Researcher: The target is a LysR family transcriptional regulator from Eubacteriales: MVKPMMTVDDVAEVLAYSKSHSYKIIERLNKELESKGYLTRPGMISRKYFYERTGLEMPPEEKGGTANEG

The starting antibody Fv is: VH: EVQLLESGGGLEQPGGSLRLSCVVSGFTFKRQGMNWVRQAPGKGLEWVAIIRSRRKKKYHADSVKGRFTISRDDSKNTLFLQMNNLRAEDTAVYYCTTLLLTEDLTLEAFWGQGTLVTVSS VL: DIVMTQSPLSLPVSPGEPASISCRSTQSLQGSYTIQLDWYLQKPGQSPQLLIYLASNRASGVPDRFSGSGSGTYFTLKISRVEAEDFGVYYCVQRVQPPLTFGQGTKLEIK

Modelled complex:
């Protein structure tokens, strides 16, 4: 099960933007969600919303993570 | 600016093979899912295949499954479609395409100009 | 597979008149937050270009005479006043699930 929320670092990695720009993107996306009546959390964005809204393909569920791998 | 350039089309006999290429510039290719879409002469658009950016998961339309294989080489910013056991119904213009998010948080679609594949005896 | 059905298949229109094109799906196109339905225009001799994404959002550079609406399984693209550059074939496409599927196209042509 992937994490339901993305952080600024997650967004920055996916979009290849700075942390500052990625924070602004998250803020704008959360305002969109709030205008639709959803609750939001500063500095984080719903993973489902992010991928639905951006048109990027959500990666498949990850196994194993990054423990001890180069 | 974004550019997608298809090549490798041509005339082939039924049962033959072709390999299409799509060279990409103007965005970070390795992070984008990429598609092939085809259009037979005088017909509508038909999705052919997609390859995801991570793990390179592939999906193919039933009409081409087992005969066509989508692939990518991220080091060369190039998308491929290997087309084996060609049939007359594969005759079409083949486009590579993707969706990109702009800085204004709008979506833009980018399509190449297409490459024509003709399969006839 | 999700089947997309467009109506009409041919739509003769004089410049300055409104136009309306519908798209129906065999399954809901509603995702968790958005409607996974896009509209494309293919002008003669050109590659397709995105007009509307996620049912109702205009792509960059698309004039405000284009609007999209709908939900569930029924969607509409409207042109408030057709211009000369609007003629061509319009396609809806779903991206809820693979395989991605297009409508059969609606040819907007000069009356």
């Amino acid at each position: 099960m992937v994490k339901p929320m993305m952080t600024v670092d997650d967004v920055a990695e996916v979009l290849a933007y700075s942390k500052s720009h990625s924070y602004k993107i998250i803020e704008r996306l959360n305002k969109e969600l709030e205008s639709k009546g959803y609750l939001t959390r500063p500095g984080m964005i719903s993973r489902k919303y992010f991928y639905e809204r951006t048109g990027l393909e959500m990666p498949p569920e990850e196994k194993g993570g990054t423990a001890n791998e180069g | 600016e974004v550019q997608l350039l298809e090549s490798g089309g041509g005339l082939e006999q039924p049962g033959g093979s072709l390999r299409l290429s799509c060279v990409v510039s103007g965005f970070t290719f390795k992070r984008q899912g990429m598609n092939w879409v085809r259009q037979a002469p005088g017909k509508g658009l038909e999705w052919v295949a997609i390859i995801r950016s991570r793990r390179k998961k592939k999906y193919h339309a039933d009409s081409v499954k087992g005969r066509f294989t989508i692939s990518r080489d991220d080091s060369k910013n190039t998308l491929f479609l290997q087309m084996n056991n060609l049939r007359a119904e594969d005759t079409a213009v083949y486009y590579c395409t993707t969706l990109l998010l702009t800085e204004d948080l709008t979506l833009e679609a980018f399509w190449g100009q297409g490459t024509l594949v003709t399969v006839s005896s | 597979d999700i089947v997309m059905t467009q109506s009409p298949l041919s739509l003769p229109v004089s410049p300055g008149e409104p136009a309306s094109i519908s798209c129906r799906s065999t399954q809901s196109l509603q995702g968790s937050y958005t409607i996974q339905l896009d509209w494309y225009l293919q002008k003669p001799g050109q590659s397709p270009q995105l007009l509307i994404y996620l049912a109702s959002n205009r792509a960059s550079g698309v004039p405000d005479r284009f609007s999209g609406s709908g939900s569930g399984t029924y969607f509409t693209l409207k042109i408030s006043r057709v211009e000369a550059e609007d003629f061509g074939v319009y396609y809806c496409v779903q991206r809820v699930q693979p395989p991605l599927t297009f409508g059969q196209g609606t040819k907007l042509e000069i009356k």

Modeller: All structures and binding outcomes here are computed predictions, not experimental measurements.

Researcher: Numbering each chain sequentially, with H: and L: marking the antibody's heavy and light chains, how does binding compare following H:arginine 54 to proline?

Modeller: It is predicted to be comparable, so the starting design remains the incumbent. The arginine, in CDR-H2, rests against target Pro59, while proline makes no lasting contact. That suggests the contact contributes little.

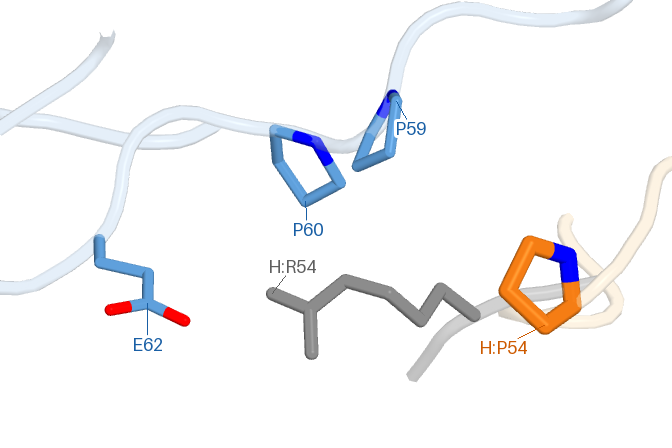
H:arginine 54 to proline, with the old side chain gray, the new one orange, and target Pro59, Pro60 and Glu62 blue. In every panel, a dashed line is a polar contact in that particular model; the discussion ignores those that don't recur across predictions.

Researcher: H:leucine 101 to arginine: keep or toss?

Modeller: Toss; predicted binding worsens. Both side chains reach from CDR-H3 to target Leu15 and Thr54, and L:Thr34 gains contact with target Tyr49. The likely cost is putting a charge against a largely nonpolar patch.

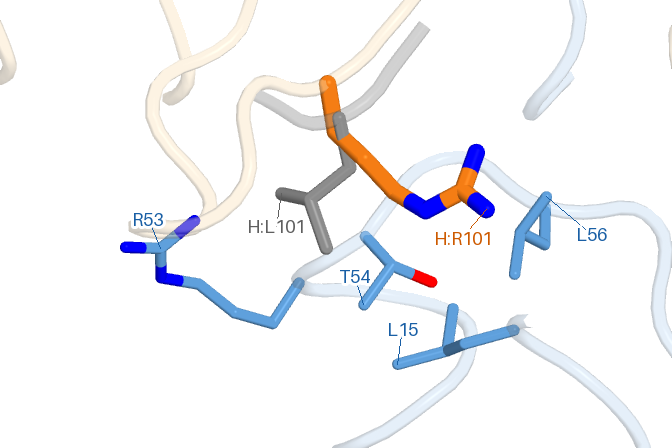
H:leucine 101 to arginine, near target Leu15, Arg53, Thr54 and Leu56.

Researcher: Is the L:leucine 54 to phenylalanine variant a poorer binder than the incumbent?

Modeller: Yes, it is modelled as poorer. This CDR-L2 position still lies against target Arg53. However, L:Tyr33 loses its hydrogen bond and packing with target Ser46, while L:Ser32 gains a hydrogen bond to target Lys48. The larger ring may disturb neighbouring CDR-L1.

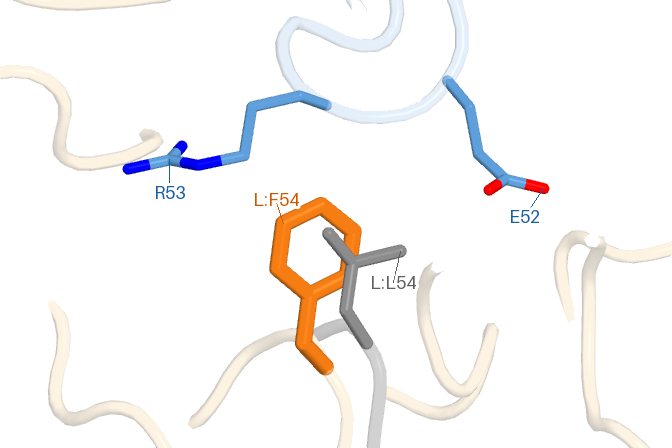
L:leucine 54 to phenylalanine, beside target Glu52 and Arg53.

Researcher: With H:arginine 31 to valine and L:tyrosine 53 to glutamate, would the antibody lose grip?

Modeller: Yes, its predicted grip would loosen. H:Arg31, in CDR-H1, hydrogen-bonds to the backbone of target Val14 and touches Ala16, while framework L:Tyr53 only grazes target Arg53. The variant cannot be placed reliably, so its contacts are unknown, and neither edit can be singled out.

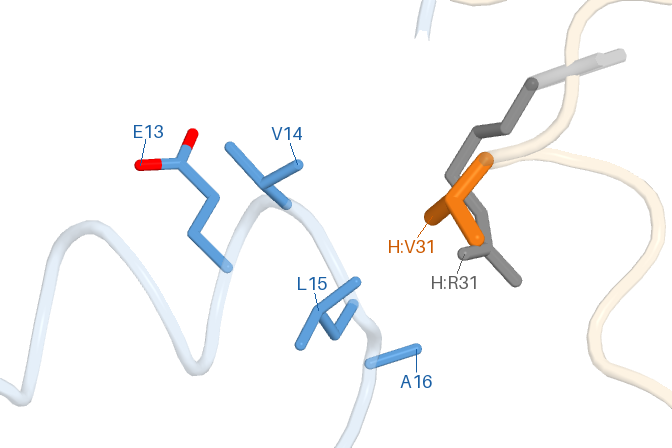
H:arginine 31 to valine, near target Glu13, Val14, Leu15 and Ala16.

Researcher: Following H:leucine 101 to tyrosine, how does binding compare with the incumbent's?

Modeller: It is predicted to be far worse. Leucine's fit against target Leu15 and Thr54 gives way to an uncertain binding arrangement. A bulky ring with a polar tip probably suits this patch poorly.

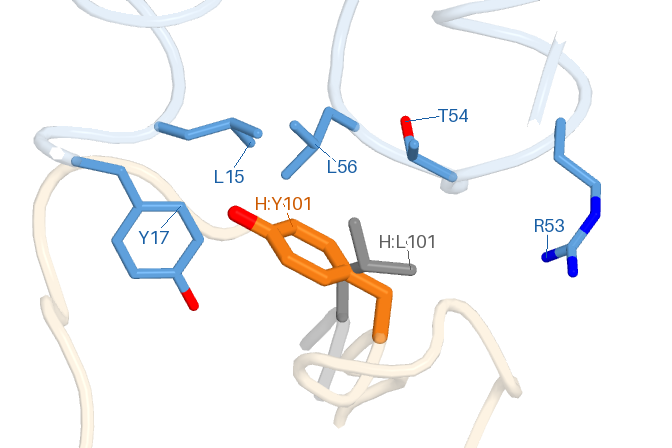
H:leucine 101 to tyrosine, among target Leu15, Tyr17, Thr54 and Leu56.

Researcher: H:glycine 33 to asparagine with H:leucine 105 to glutamine: keep or toss?

Modeller: Toss; computed binding worsens. In CDR-H1, glycine hardly reaches target Glu57, whereas asparagine hydrogen-bonds to the backbone of target Leu56. In CDR-H3, glutamine retains leucine's packing against target Ile25 and Arg28 and its backbone hydrogen bond to Arg53. These contacts don't explain the decline, though a polar amide may suit Ile25 less well.

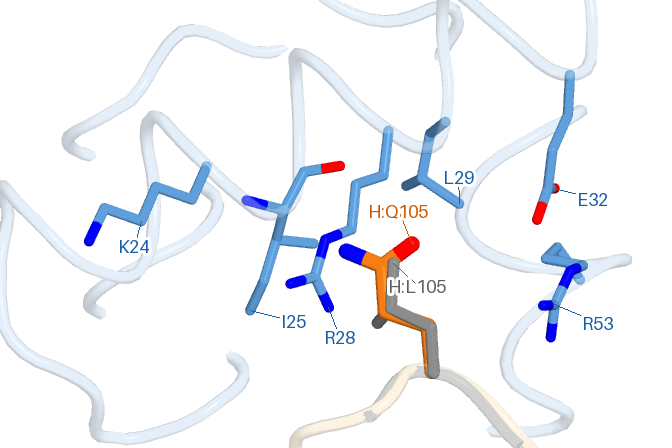
H:leucine 105 to glutamine, near target Ile25, Arg28, Leu29 and Arg53.

Researcher: Does H:arginine 31 to glutamine with H:arginine 52 to leucine make a poorer binder?

Modeller: No, a better one by prediction, and it becomes the incumbent. H:Gln31 hydrogen-bonds to the backbone of target Glu13 and leans on Val14, replacing arginine's Val14 bond and Ala16 contact. In CDR-H2, H:Leu52 still touches target Glu57 but gives up the salt bridge.

The antibody also shifts: H:Gly33 forms a backbone-to-backbone hydrogen bond with target Leu56, H:Ile50 meets target Met58, and H:Ser53 hydrogen-bonds to target Glu57, while L:Ser32 leaves target Lys48. The new contacts along this target loop may outweigh the salt bridge, but neither edit earns the credit alone.

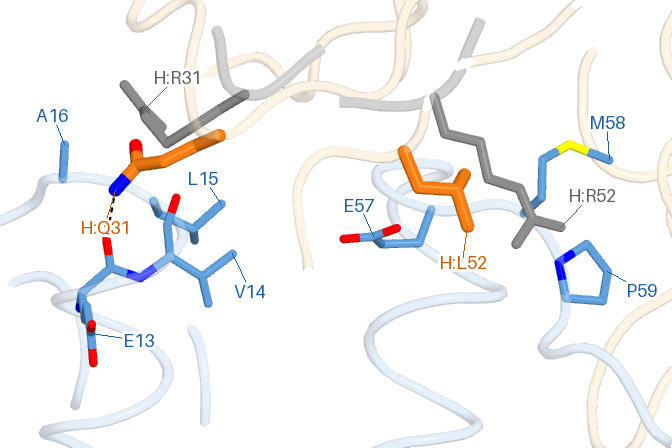
H:arginine 31 to glutamine and H:arginine 52 to leucine, with target Glu13 to Ala16 and Glu57 to Pro59.

Researcher: Would H:leucine 99 to aspartate with H:leucine 105 to valine loosen the new incumbent's grip?

Modeller: Yes, the modelled grip would loosen greatly. In CDR-H3, H:Leu99 skims target Gly55, and H:Leu105 holds its contacts with target Ile25, Arg28 and Arg53. The variant has no dependable placement. Burying a charge or shortening a hydrophobic side chain could each be responsible.

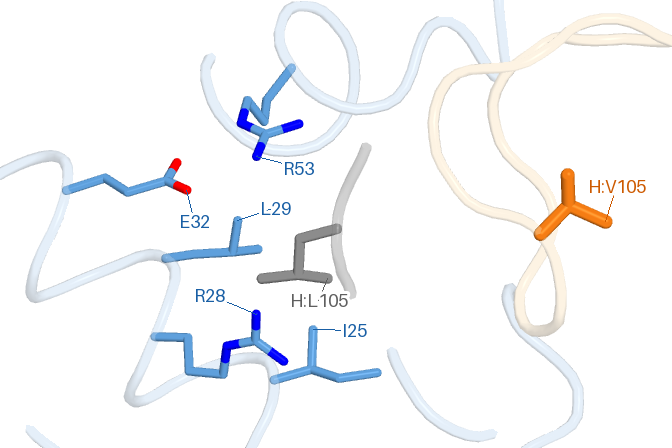
H:leucine 105 to valine, overlaid on the earlier design's pose, near target Ile25, Arg28, Leu29 and Arg53.

Researcher: Following H:threonine 28 to leucine and L:glycine 31 to isoleucine, how does binding compare?

Modeller: It is predicted to be better, so both edits carry forward. In CDR-H1, either residue only brushes target Ala16. In CDR-L1, isoleucine settles against target Glu52, which glycine scarcely reaches. L:Thr34 also gains packing there, while H:Gln31 loses its bond to target Glu13. Fuller packing around Glu52 is a plausible cause, although this round doesn't separate the edits.

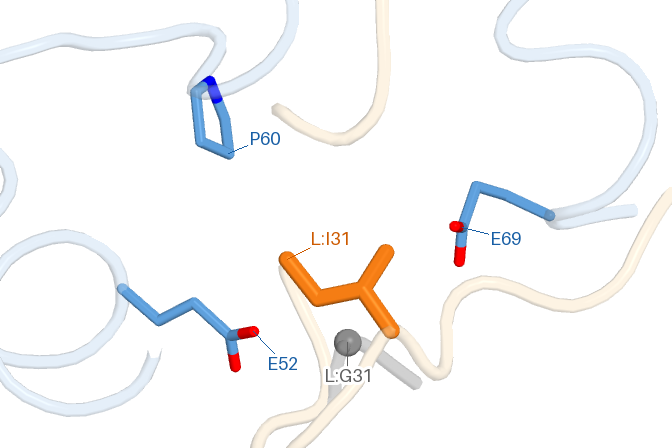
L:glycine 31 to isoleucine, near target Glu52, Pro60 and Glu69.

Researcher: L:proline 98 to tryptophan: keep or toss?

Modeller: Keep; predicted binding improves, giving a new incumbent. The CDR-L3 proline has no stable target contact, whereas tryptophan makes a backbone-to-backbone hydrogen bond with target Gly65. Replacing proline frees the backbone and supplies an amide hydrogen, which may matter more than the new ring.

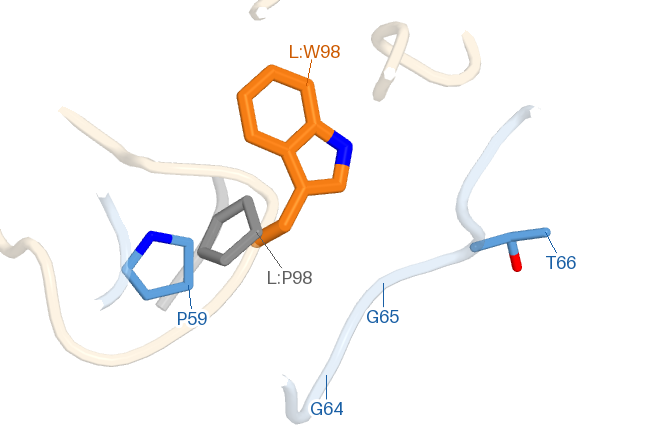
L:proline 98 to tryptophan, beside target Pro59, Gly64, Gly65 and Thr66.

Researcher: Is the L:leucine 100 to phenylalanine variant a poorer binder?

Modeller: Yes, it is expected to be poorer. This CDR-L3 leucine lightly touches target Met58 and Pro59, and phenylalanine packs against both. The added contact doesn't explain the result, though the ring might crowd the loop.

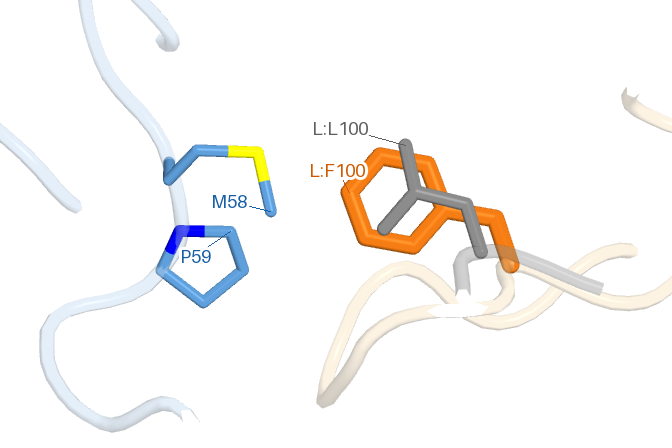
L:leucine 100 to phenylalanine, beside target Met58 and Pro59.

Researcher: With H:aspartate 104 to glycine and L:isoleucine 31 to proline, would the antibody lose grip?

Modeller: Yes, its computed grip would loosen. In CDR-H3, glycine preserves the backbone hydrogen bond to target Arg28. L:Ile31 by now contacts target Glu52 and Pro60, but proline retains only Glu52. Elsewhere, H:Gln31 picks up target Ala16. Lost packing or altered flexibility in either antibody loop could account for the decline.

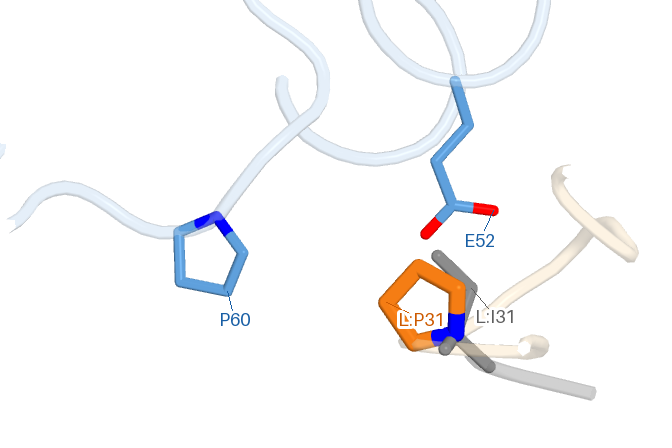
L:isoleucine 31 to proline, near target Glu52 and Pro60.

Researcher: Following H:asparagine 35 to glycine and H:leucine 107 to glutamine, how does binding compare?

Modeller: It is predicted to be far worse. H:Asn35, in CDR-H1, grazes target Met58, while H:Leu107, in CDR-H3, sits against target Thr54. No trustworthy arrangement emerges for the variant. Glycine may remove support for the loops, or glutamine may spoil a nonpolar contact.

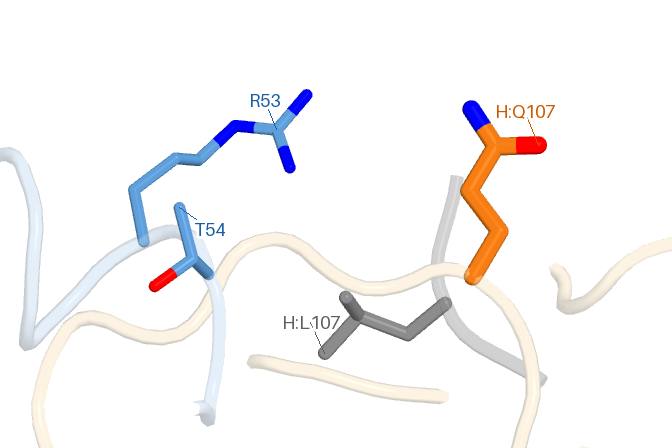
H:leucine 107 to glutamine, overlaid on the earlier design's pose, beside target Arg53 and Thr54.

Researcher: H:leucine 101 to asparagine: keep or toss?

Modeller: Toss; modelled binding worsens sharply. Leucine spans target Leu15 and Thr54, but with asparagine the complex cannot be placed confidently. Asparagine is similar in size yet polar. Taken with arginine and tyrosine, this suggests the site needs both moderate size and hydrophobic character.

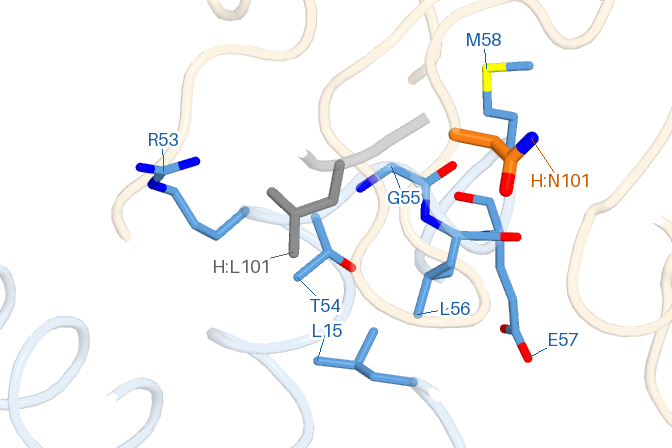
H:leucine 101 to asparagine, overlaid on the earlier design's pose, with target Leu15 and Arg53 to Met58.

Researcher: Does H:glutamine 32 to phenylalanine with H:leucine 99 to isoleucine make a poorer binder?

Modeller: Yes, poorer by prediction. In CDR-H1, phenylalanine presses against target Leu56, which glutamine only skims. But H:Leu99 now rests on target Met58, and isoleucine loses that contact, while H:Leu101 loses target Leu15. Either the new ring or isoleucine's branching near the backbone may unsettle CDR-H3.

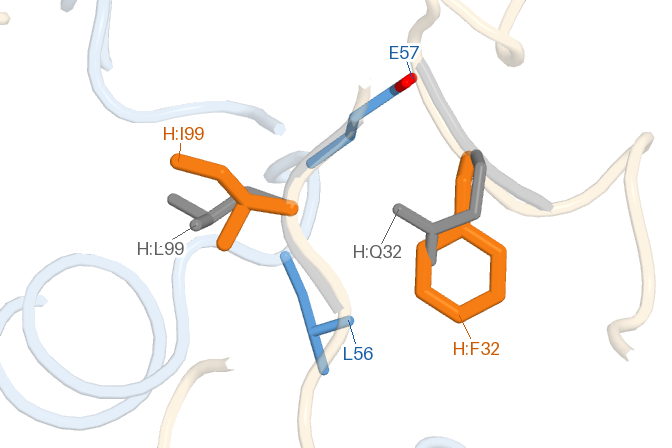
H:glutamine 32 to phenylalanine and H:leucine 99 to isoleucine, with the old binder overlaid on the new pose, near target Leu56 and Glu57.

Researcher: Would H:leucine 107 to proline loosen the grip?

Modeller: Yes, the predicted grip would be far weaker. Leucine's packing against target Thr54 gives way to a glancing contact with Arg53, and the antibody shifts. H:Thr102 meets target Thr54 and H:Asp104 hydrogen-bonds to target His21, but H:Leu101 loses both target Leu15 and Thr54. Proline probably reshapes CDR-H3.

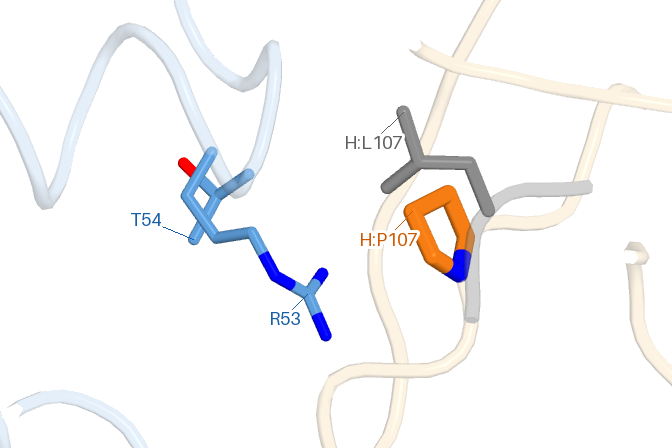
H:leucine 107 to proline, beside target Arg53 and Thr54.

Researcher: Which design is best overall?

Modeller: The incumbent from round ten: VH: EVQLLESGGGLEQPGGSLRLSCVVSGFLFKQQGMNWVRQAPGKGLEWVAIILSRRKKKYHADSVKGRFTISRDDSKNTLFLQMNNLRAEDTAVYYCTTLLLTEDLTLEAFWGQGTLVTVSS VL: DIVMTQSPLSLPVSPGEPASISCRSTQSLQISYTIQLDWYLQKPGQSPQLLIYLASNRASGVPDRFSGSGSGTYFTLKISRVEAEDFGVYYCVQRVQWPLTFGQGTKLEIK

It carries H:threonine 28 to leucine, H:arginine 31 to glutamine, H:arginine 52 to leucine, L:glycine 31 to isoleucine and L:proline 98 to tryptophan. It is predicted to bind far better than the start, with moderate confidence in its interface.

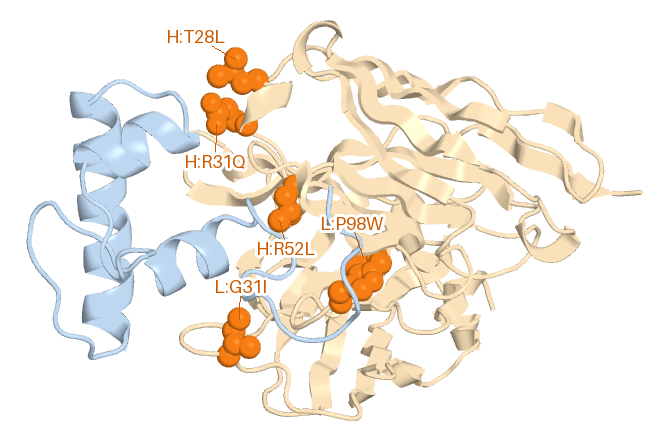
The whole final complex, with the target pale blue, the binder pale orange and side chains that differ from the start as orange spheres.

Researcher: What does this target want from a binder?

Modeller: The predictions favor medium-sized hydrophobic side chains in CDR-H3: H:Leu101 on target Leu15 and Thr54, H:Leu107 on Thr54, H:Leu105 on Ile25, Arg28 and Leu29, and H:Leu99 on Met58. The evidence is clearest for H:Leu101, whereas H:Leu99 and H:Leu105 change only in paired edits.

They also favor a CDR-L1 that surrounds target Glu52 with hydrogen bonds and packing from L:Ile31, while the aromatic L:Tyr33 lies among target Leu33, Tyr38 and Tyr49 and bonds to Ser46. Along the target's tail, they favor a backbone at L:Trp98 able to bond with Gly65, and place a positive H:Lys57 against Glu62. Neutral H:Gln31 and H:Leu52 are preferred, as a pair, to arginines.

The predictions argue against charged, polar or bulky replacements for H:Leu101, proline in place of H:Leu107, and phenylalanine in place of L:Leu54 or L:Leu100, even where it adds contact.